Side-chain swaps in a minibinder against an Actinomycetes phosphotransferase family protein

The surface covered by the binder was a largely nonpolar patch on a phosphotransferase enzyme family protein from Actinomycetes, formed by two helical stretches and an adjoining loop and edged with charged side chains. All structures and binding effects described here were computed rather than measured, and may be mistaken.

Target sequence: MDQLPLGRDALLRVGGLIRQIHDASEGVKLPATDGWKMLLPAEEPDLMCHNDLAPWNLIMGERWVFIDWDAAGPSTRLWDLAYAAQSFGLLFDEQPVAEAALRLRAVVDGYGADAAMRKALPEALVKRTAAMYDLLESSYRRESSPGPTCT

Starting binder sequence: PSLTMKMIQGSQGESEETHRAAMERVEEVDEALGDNEEAKELLRRKTANATNVEFAEIILEFMLRYL

In silico complex, binder last:
Amino acid sequence: MDQLPLGRDALLRVGGLIRQIHDASEGVKLPATDGWKMLLPAEEPDLMCHNDLAPWNLIMGERWVFIDWDAAGPSTRLWDLAYAAQSFGLLFDEQPVAEAALRLRAVVDGYGADAAMRKALPEALVKRTAAMYDLLESSYRRESSPGPTCT
Amino acid sequence: PSLTMKMIQGSQGESEETHRAAMERVEEVDEALGDNEEAKELLRRKTANATNVEFAEIILEFMLRYL
């Protein structure tokens, strides 16, 4: 929260790095989904993805490297990018819309998203945020109501 | 609460509060469009009968494309 937000050039680089990660994953066969425990599963997964591409998982040394692959598993470019764009765009934080837009566009531009992906991204962002909200609500209710549930 | 979380919380309720929150963000987008009158008119048309979920998608579309 109190760290300086990444600027446009850094966010462009983040987008490019995410694209390189996705391209490197191309052709890797997906395991059978049996036994996979995806907290926020993508519809019709087609790519092994990080699923937690966020500023706190990026090491910015001489080389930039994403760490903490504990959430990795079957997903899509769109679903994985939606989370990254939201987290690097600081859409989870209160901020002016114009500032959020600059960050969001920088990540998406750095990724080199084509027209189809850009068209699909708003819905993916809303769906992923709604899924996260539903997950948190369900966990909170369970912790807050240890007895019989009357929902 | 975040921009996206406020919009989603609004879409999960039909209260006056959730509608007002969504309209507040639409107004912020409109202000950010500045003198882009064509985009402002498109925003008004797309939001005229939008549900709260549709508001969120429209706002993000404008953030990606017009802002």

The patch comprised the target's loop around Leu91 and its helices around Val97 to Val108 and Arg118 to Tyr133. Below, residues numbered up to 67 belong to the binder and higher numbers to the target. Each trial applied one or more swaps to the incumbent, the best design so far, and was judged against it.

Trial 1 made Ala56Val in the binder's fourth helix, where alanine had only grazed the target's Val126. Predicted binding was essentially unchanged, and the starting design remained the incumbent. Valine rested against Val126, but the added nonpolar contact apparently counted for little.

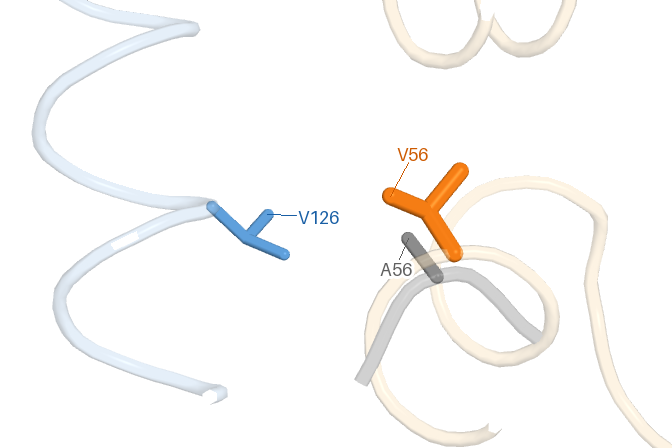
Ala56Val beside Val126, with the old side chain in gray, the new one in orange and the target in blue. Only one of the repeated predictions is pictured each time, with dashes for its possible hydrogen bonds; only those that persist from model to model count as bonds in the text.

Trial 2 introduced Ile8Leu in the first helix, where isoleucine lay against Val126, Thr129 and Ala130. The swap made no appreciable difference to predicted binding and was not kept. Leucine retained Thr129 and Ala130 but lost Val126, suggesting that this contact was dispensable.

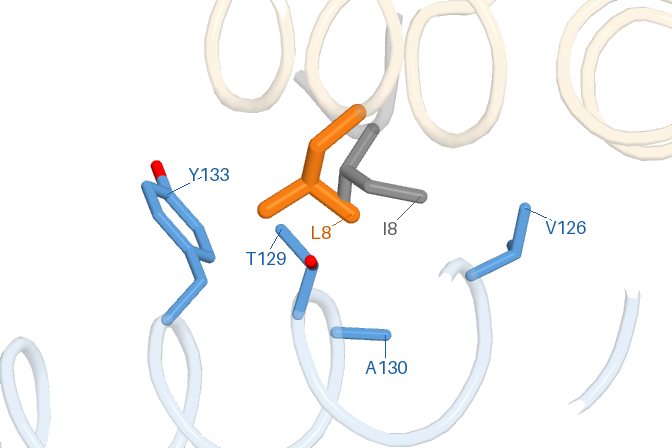
Ile8Leu with target residues Val126, Thr129, Ala130 and Tyr133.

In trial 3, Phe55Leu replaced a fourth-helix residue that had no lasting contact with the target. It was predicted to boost binding and was carried forward. Leucine also stayed clear of the target, so the contacts did not explain the gain; better packing within the binder was one possibility.

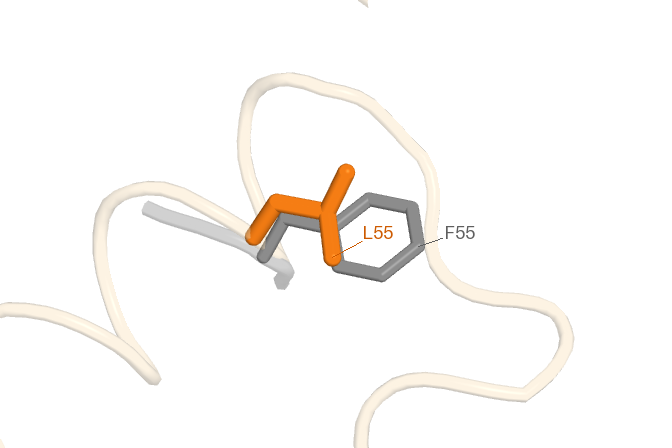
Phe55Leu, with no target residue near enough to be drawn.

Trial 4 combined Ala22Leu/Glu57Asn. Ala22, in the second helix, had no stable target partner, while Glu57, in the fourth, touched Val126 and the similarly charged Glu123. The pair was predicted to boost binding, and both swaps entered the incumbent. Asn57 hydrogen-bonded to the Glu123 backbone, Leu22 remained off the interface, and Leu3 and Thr4 gained hydrogen bonds to Leu91 and Gln86, respectively. Relief of charge repulsion may have helped, but neither swap was tested alone.

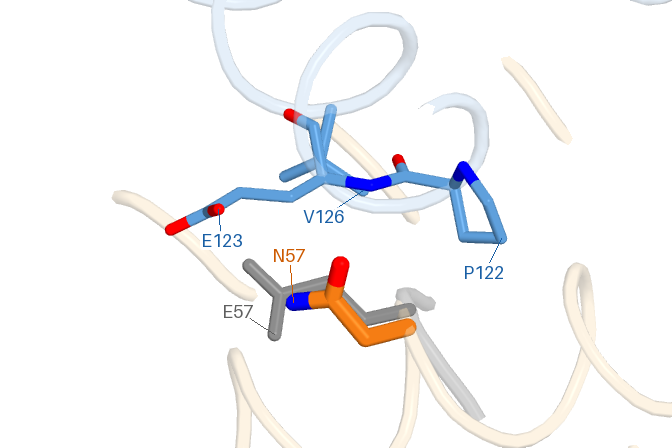
Glu57Asn with target residues Pro122, Glu123 and Val126.

Trial 5 made Asn57Lys/Leu64Val in the fourth helix. Asn57 had bonded to the Glu123 backbone, and Leu64 had nestled among Leu104, Val108, Leu121 and Pro122. The swaps were predicted to diminish binding sharply and were dropped. Lys57 formed a salt bridge with Glu123, while Val64 touched Leu104 and Arg118 but lost the rest of the nonpolar pocket. Underfilling that pocket was a plausible cause, although lysine may have contributed.

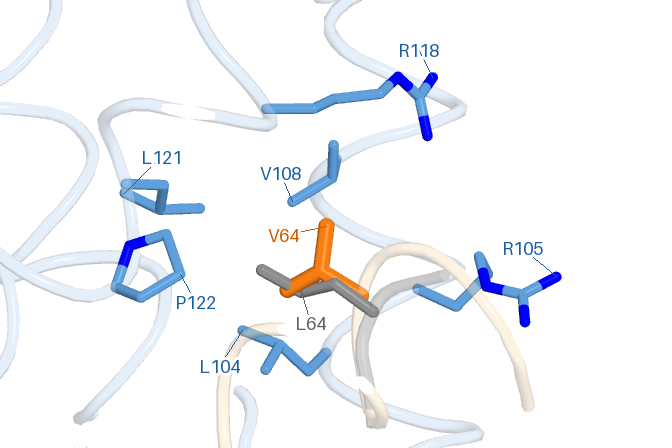
Leu64Val with target residues Leu104, Val108, Arg118, Leu121 and Pro122.

Trial 6 tested Glu24Ser at a second-helix position without persistent target contact. This swap was predicted to diminish binding, so glutamate stayed. Serine made no contact either, but Thr4 lost its touch on Thr129, as did Val29 on Val97. Serine's lower helix propensity may have unsettled the binder.

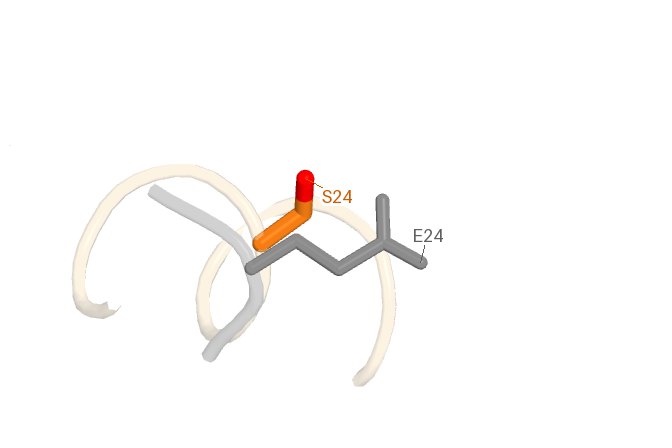
Glu24Ser, with no target residue close enough to appear.

In trial 7, Met7Ser altered a first-helix residue that lay across Leu91, Leu125, Val126 and Thr129. Predicted binding was greatly diminished, and methionine was retained. Serine had no regular target contact, the binder shifted, and the backbone hydrogen bond between Leu3 and Leu91 disappeared. The long nonpolar side chain probably anchored the binder between the target's loop and helix.

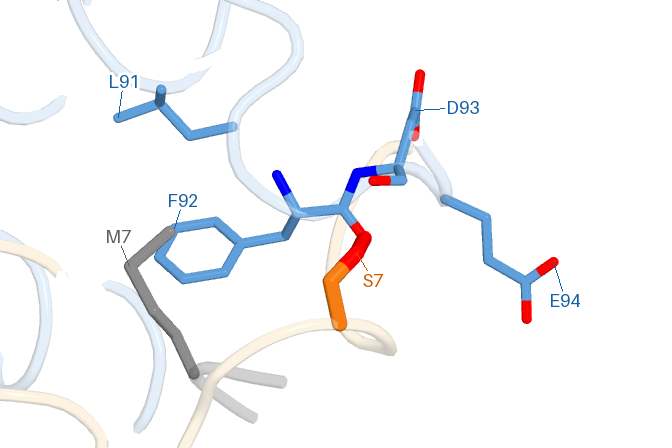
Met7Ser, with the old binder overlaid on the new pose, near target residues Leu91, Phe92, Asp93 and Glu94.

Trial 8 applied Leu64Pro to the residue seated among Leu104, Val108, Leu121 and Pro122. It was predicted to diminish binding severely and was discarded. The binder could not be placed reliably, leaving no new contacts to interpret. Proline lacks a backbone amide hydrogen and likely disrupted the helix while also vacating the pocket.

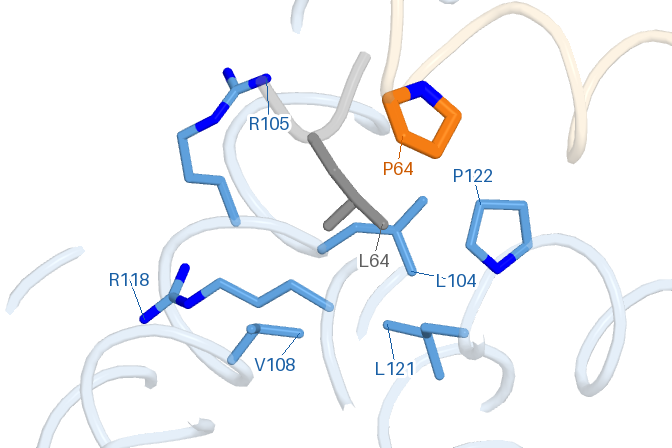
Leu64Pro with target residues Leu104, Val108, Leu121 and Pro122.

Trial 9 made Ser11Lys in the first helix, where serine lightly brushed Val126 and Ala130. The swap was predicted to diminish binding markedly, and the incumbent stood. Lysine only skimmed Ala130, while Leu3 lost both its packing and its hydrogen bond with Leu91. A long, charged side chain may have disturbed the seating of the helix, though the local contacts offered little explanation.

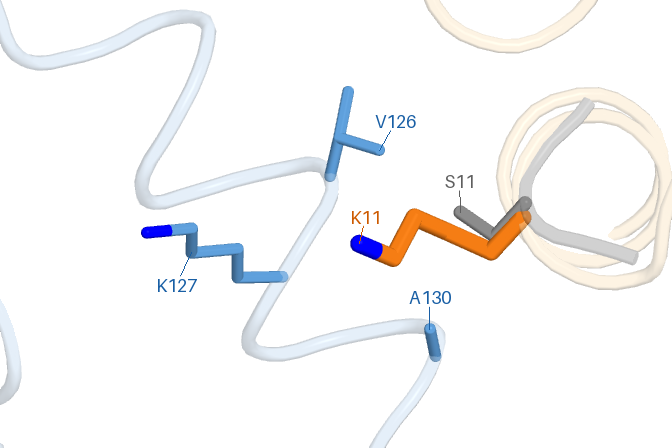
Ser11Lys with target residues Val126, Lys127 and Ala130.

Trial 10 paired Lys6Leu/Gly10Ala at first-helix positions that lacked sustained target contact. Together they were predicted to boost binding, giving a new incumbent. Neither new residue engaged the target, although Ser2 now touched Glu94 and Arg25 touched Val97. Alanine favors helices more than glycine does, so a steadier helix was plausible, but the two contributions could not be separated.

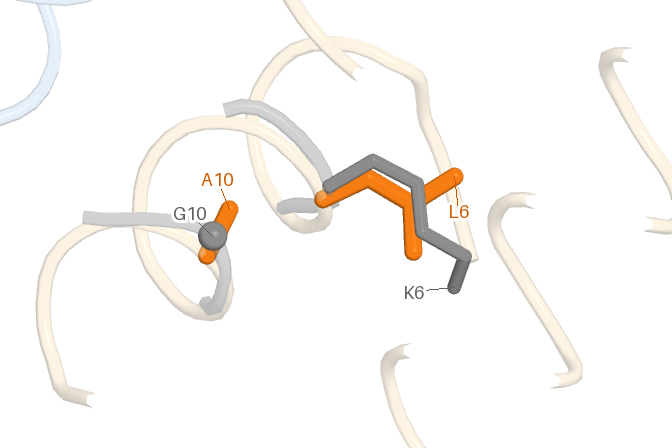
Lys6Leu/Gly10Ala, with no target residue within drawing range.

Trial 11 introduced Leu60Ile/Arg65Glu in the fourth helix. Leu60 had rested on Pro122 and Leu125, and Arg65 had scarcely reached Arg105. Predicted binding stayed about level, and neither swap was adopted. Ile60 kept the same partners and Glu65 formed a salt bridge with Arg118, but Asn57 lost its hydrogen bond and Leu64 its contact with Pro122. Gains and losses may have cancelled.

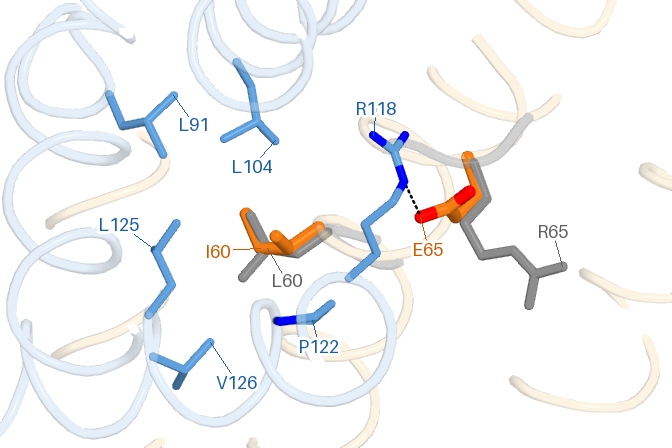
Leu60Ile/Arg65Glu with target residues including Arg118, Pro122 and Leu125.

In trial 12, Asn57Gln lengthened the residue that bonded to the Glu123 backbone. Little change in binding was predicted, and asparagine remained. Glutamine exchanged the hydrogen bond for packing against Pro122, Glu123 and Val126, apparently an even trade.

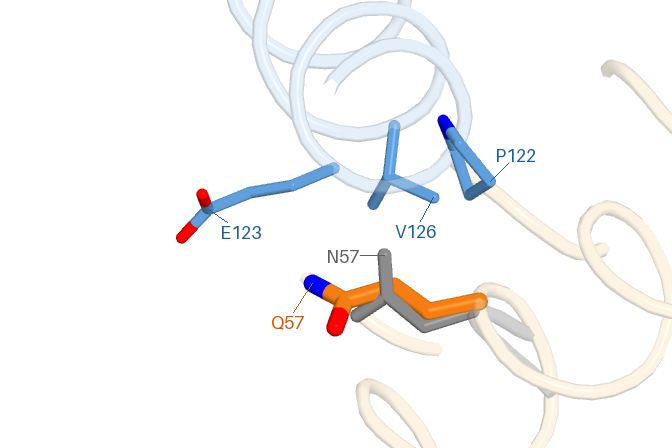
Asn57Gln with target residues Pro122, Glu123 and Val126.

Trial 13 combined Ile8Leu/Leu64Phe. In this incumbent Ile8 touched Thr129 and Tyr133, and Leu64 occupied its nonpolar pocket. The combination was predicted to diminish binding and was set aside. Leu8 kept only Tyr133, and Phe64 additionally reached Ala85 and Leu125, but Leu3 and Thr4 lost hydrogen bonds to the target loop. Since Ile8Leu alone had been neutral in the starting design, an oversized ring in the pocket was the likelier cause.

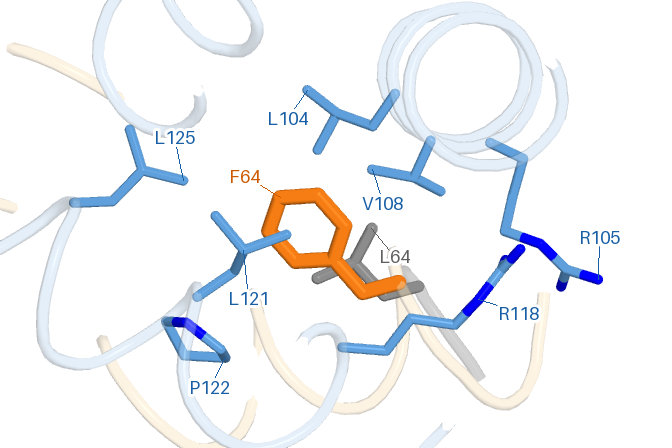
Leu64Phe with target residues Leu104, Val108, Leu121, Pro122 and Leu125.

Trial 14 tested Glu28Pro/Leu64Val. Glu28, in the second helix, had touched Val97 and hydrogen-bonded to its backbone, while Leu64 had contacted Leu104, Val108, Leu121 and Pro122. Predicted binding was diminished, and the incumbent held. Pro28 still touched Val97 but lacked the hydrogen bond, and Val64 again lost Val108, Leu121 and Pro122. Either loss, or proline's strain on the helix, could have been responsible.

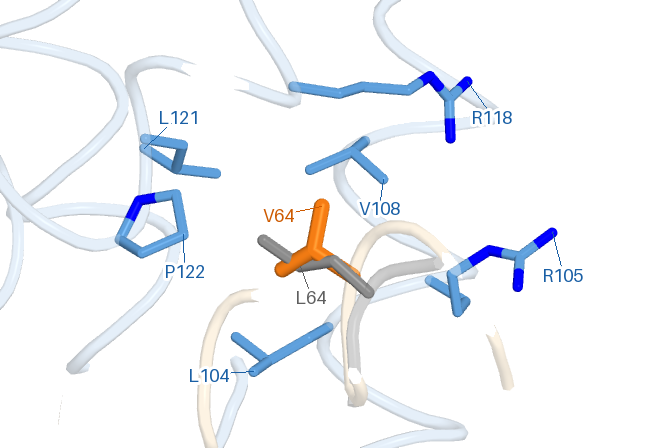
Leu64Val with target residues Leu104, Arg105, Val108, Arg118, Leu121 and Pro122.

Trial 15 made Ser11Asn/Asn57Glu, replacing the serine that grazed Val126 and Ala130 and the asparagine bonded to Glu123. The pair was predicted to leave binding much as it was and was not retained. Asn11 settled against Ala130, and Glu57 touched Pro122, Glu123 and Val126 despite the like charge. Unless Asn11 compensated, that repulsion cost little, which cautioned against crediting the gain in trial 4 to Glu57Asn alone.

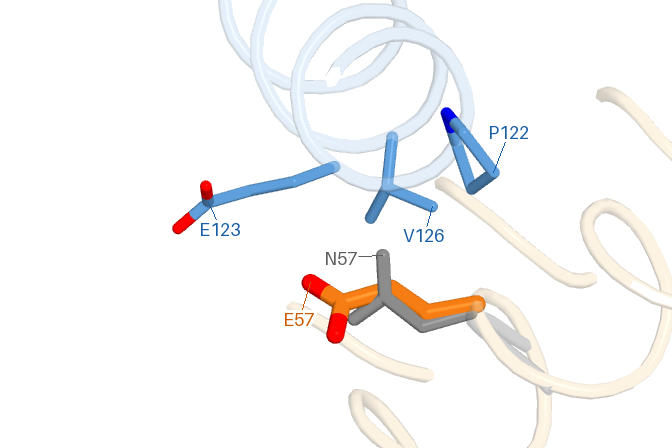
Asn57Glu with target residues Pro122, Glu123 and Val126.

Trial 16 paired Ile8Leu/Met63Phe. Ile8 had contacted Thr129 and Tyr133, and Met63, in the fourth helix, had covered Val97, Ala100 and Ala101. These swaps were predicted to diminish binding and were rejected. Leu8 retained only Tyr133, and Phe63 added Leu104, but Arg25 lost its contact with Val97 and Glu28 its hydrogen bond there. Given the earlier tolerance of Ile8Leu, the rigid ring may have nudged the second helix away.

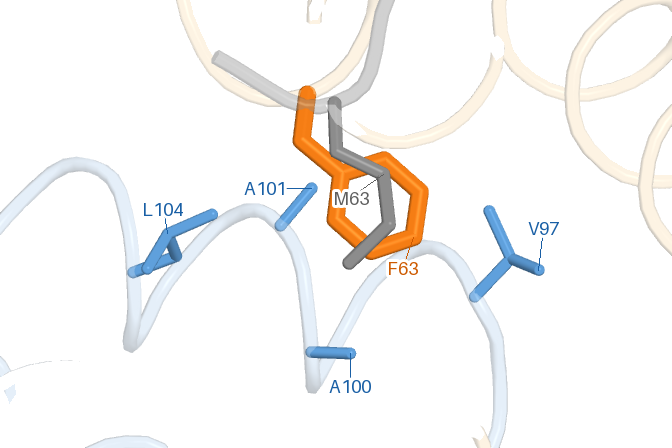
Met63Phe with target residues Val97, Ala100, Ala101 and Leu104.

In trial 17, Ile8Ala shortened the side chain lying against Thr129 and Tyr133. Predicted binding hardly moved, and isoleucine was kept. Alanine still touched Tyr133, suggesting that this position needed little bulk.

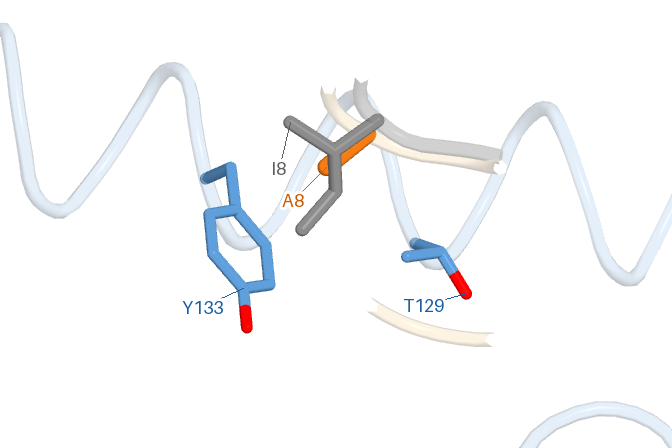
Ile8Ala with target residues Thr129 and Tyr133.

The best design overall was the incumbent from trial 10, which carried Lys6Leu/Gly10Ala/Ala22Leu/Phe55Leu/Glu57Asn. Together these swaps were predicted to boost binding greatly over the start, and the interface was modelled with confidence.

Final binder sequence: PSLTMLMIQASQGESEETHRALMERVEEVDEALGDNEEAKELLRRKTANATNVELANIILEFMLRYL

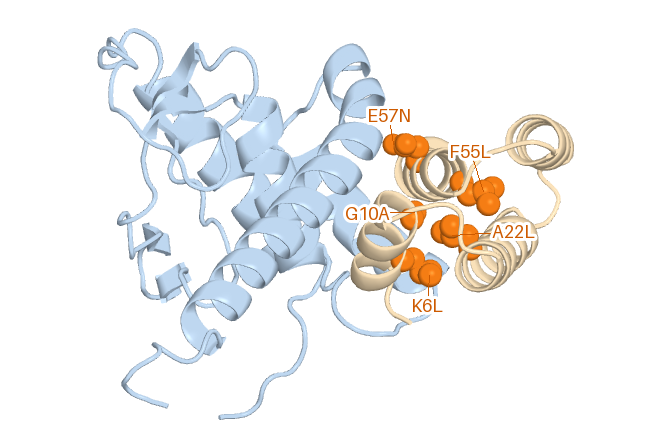
The final complex, with the target in pale blue, the binder in pale orange and side chains that differ from the start as orange spheres.

Against this target, the predictions favored two nonpolar anchors: a long methionine at binder position 7, against Leu125, Val126 and Thr129, and leucine at 64, in the pocket formed by Leu104, Val108, Leu121 and Pro122. Around them, flexible methionine appeared to suit position 63, and either leucine or isoleucine served at 60. Leu3 and Thr4 supplied hydrogen bonds to the Leu91 loop, Glu28 to Val97, and the Leu67 backbone to Arg105. Positions 8 and 57 accepted several side chains.

The predictions disfavored serine at 7 or 24, lysine at 11 and proline at 64, as well as combinations containing valine or phenylalanine at 64, phenylalanine at 63 or proline at 28. Variants with added salt bridges showed no net benefit. Every predicted gain included a swap away from the interface, so the favored approach was to preserve the anchors and place helix-friendly leucine or alanine at supporting positions such as 6, 10, 22 and 55.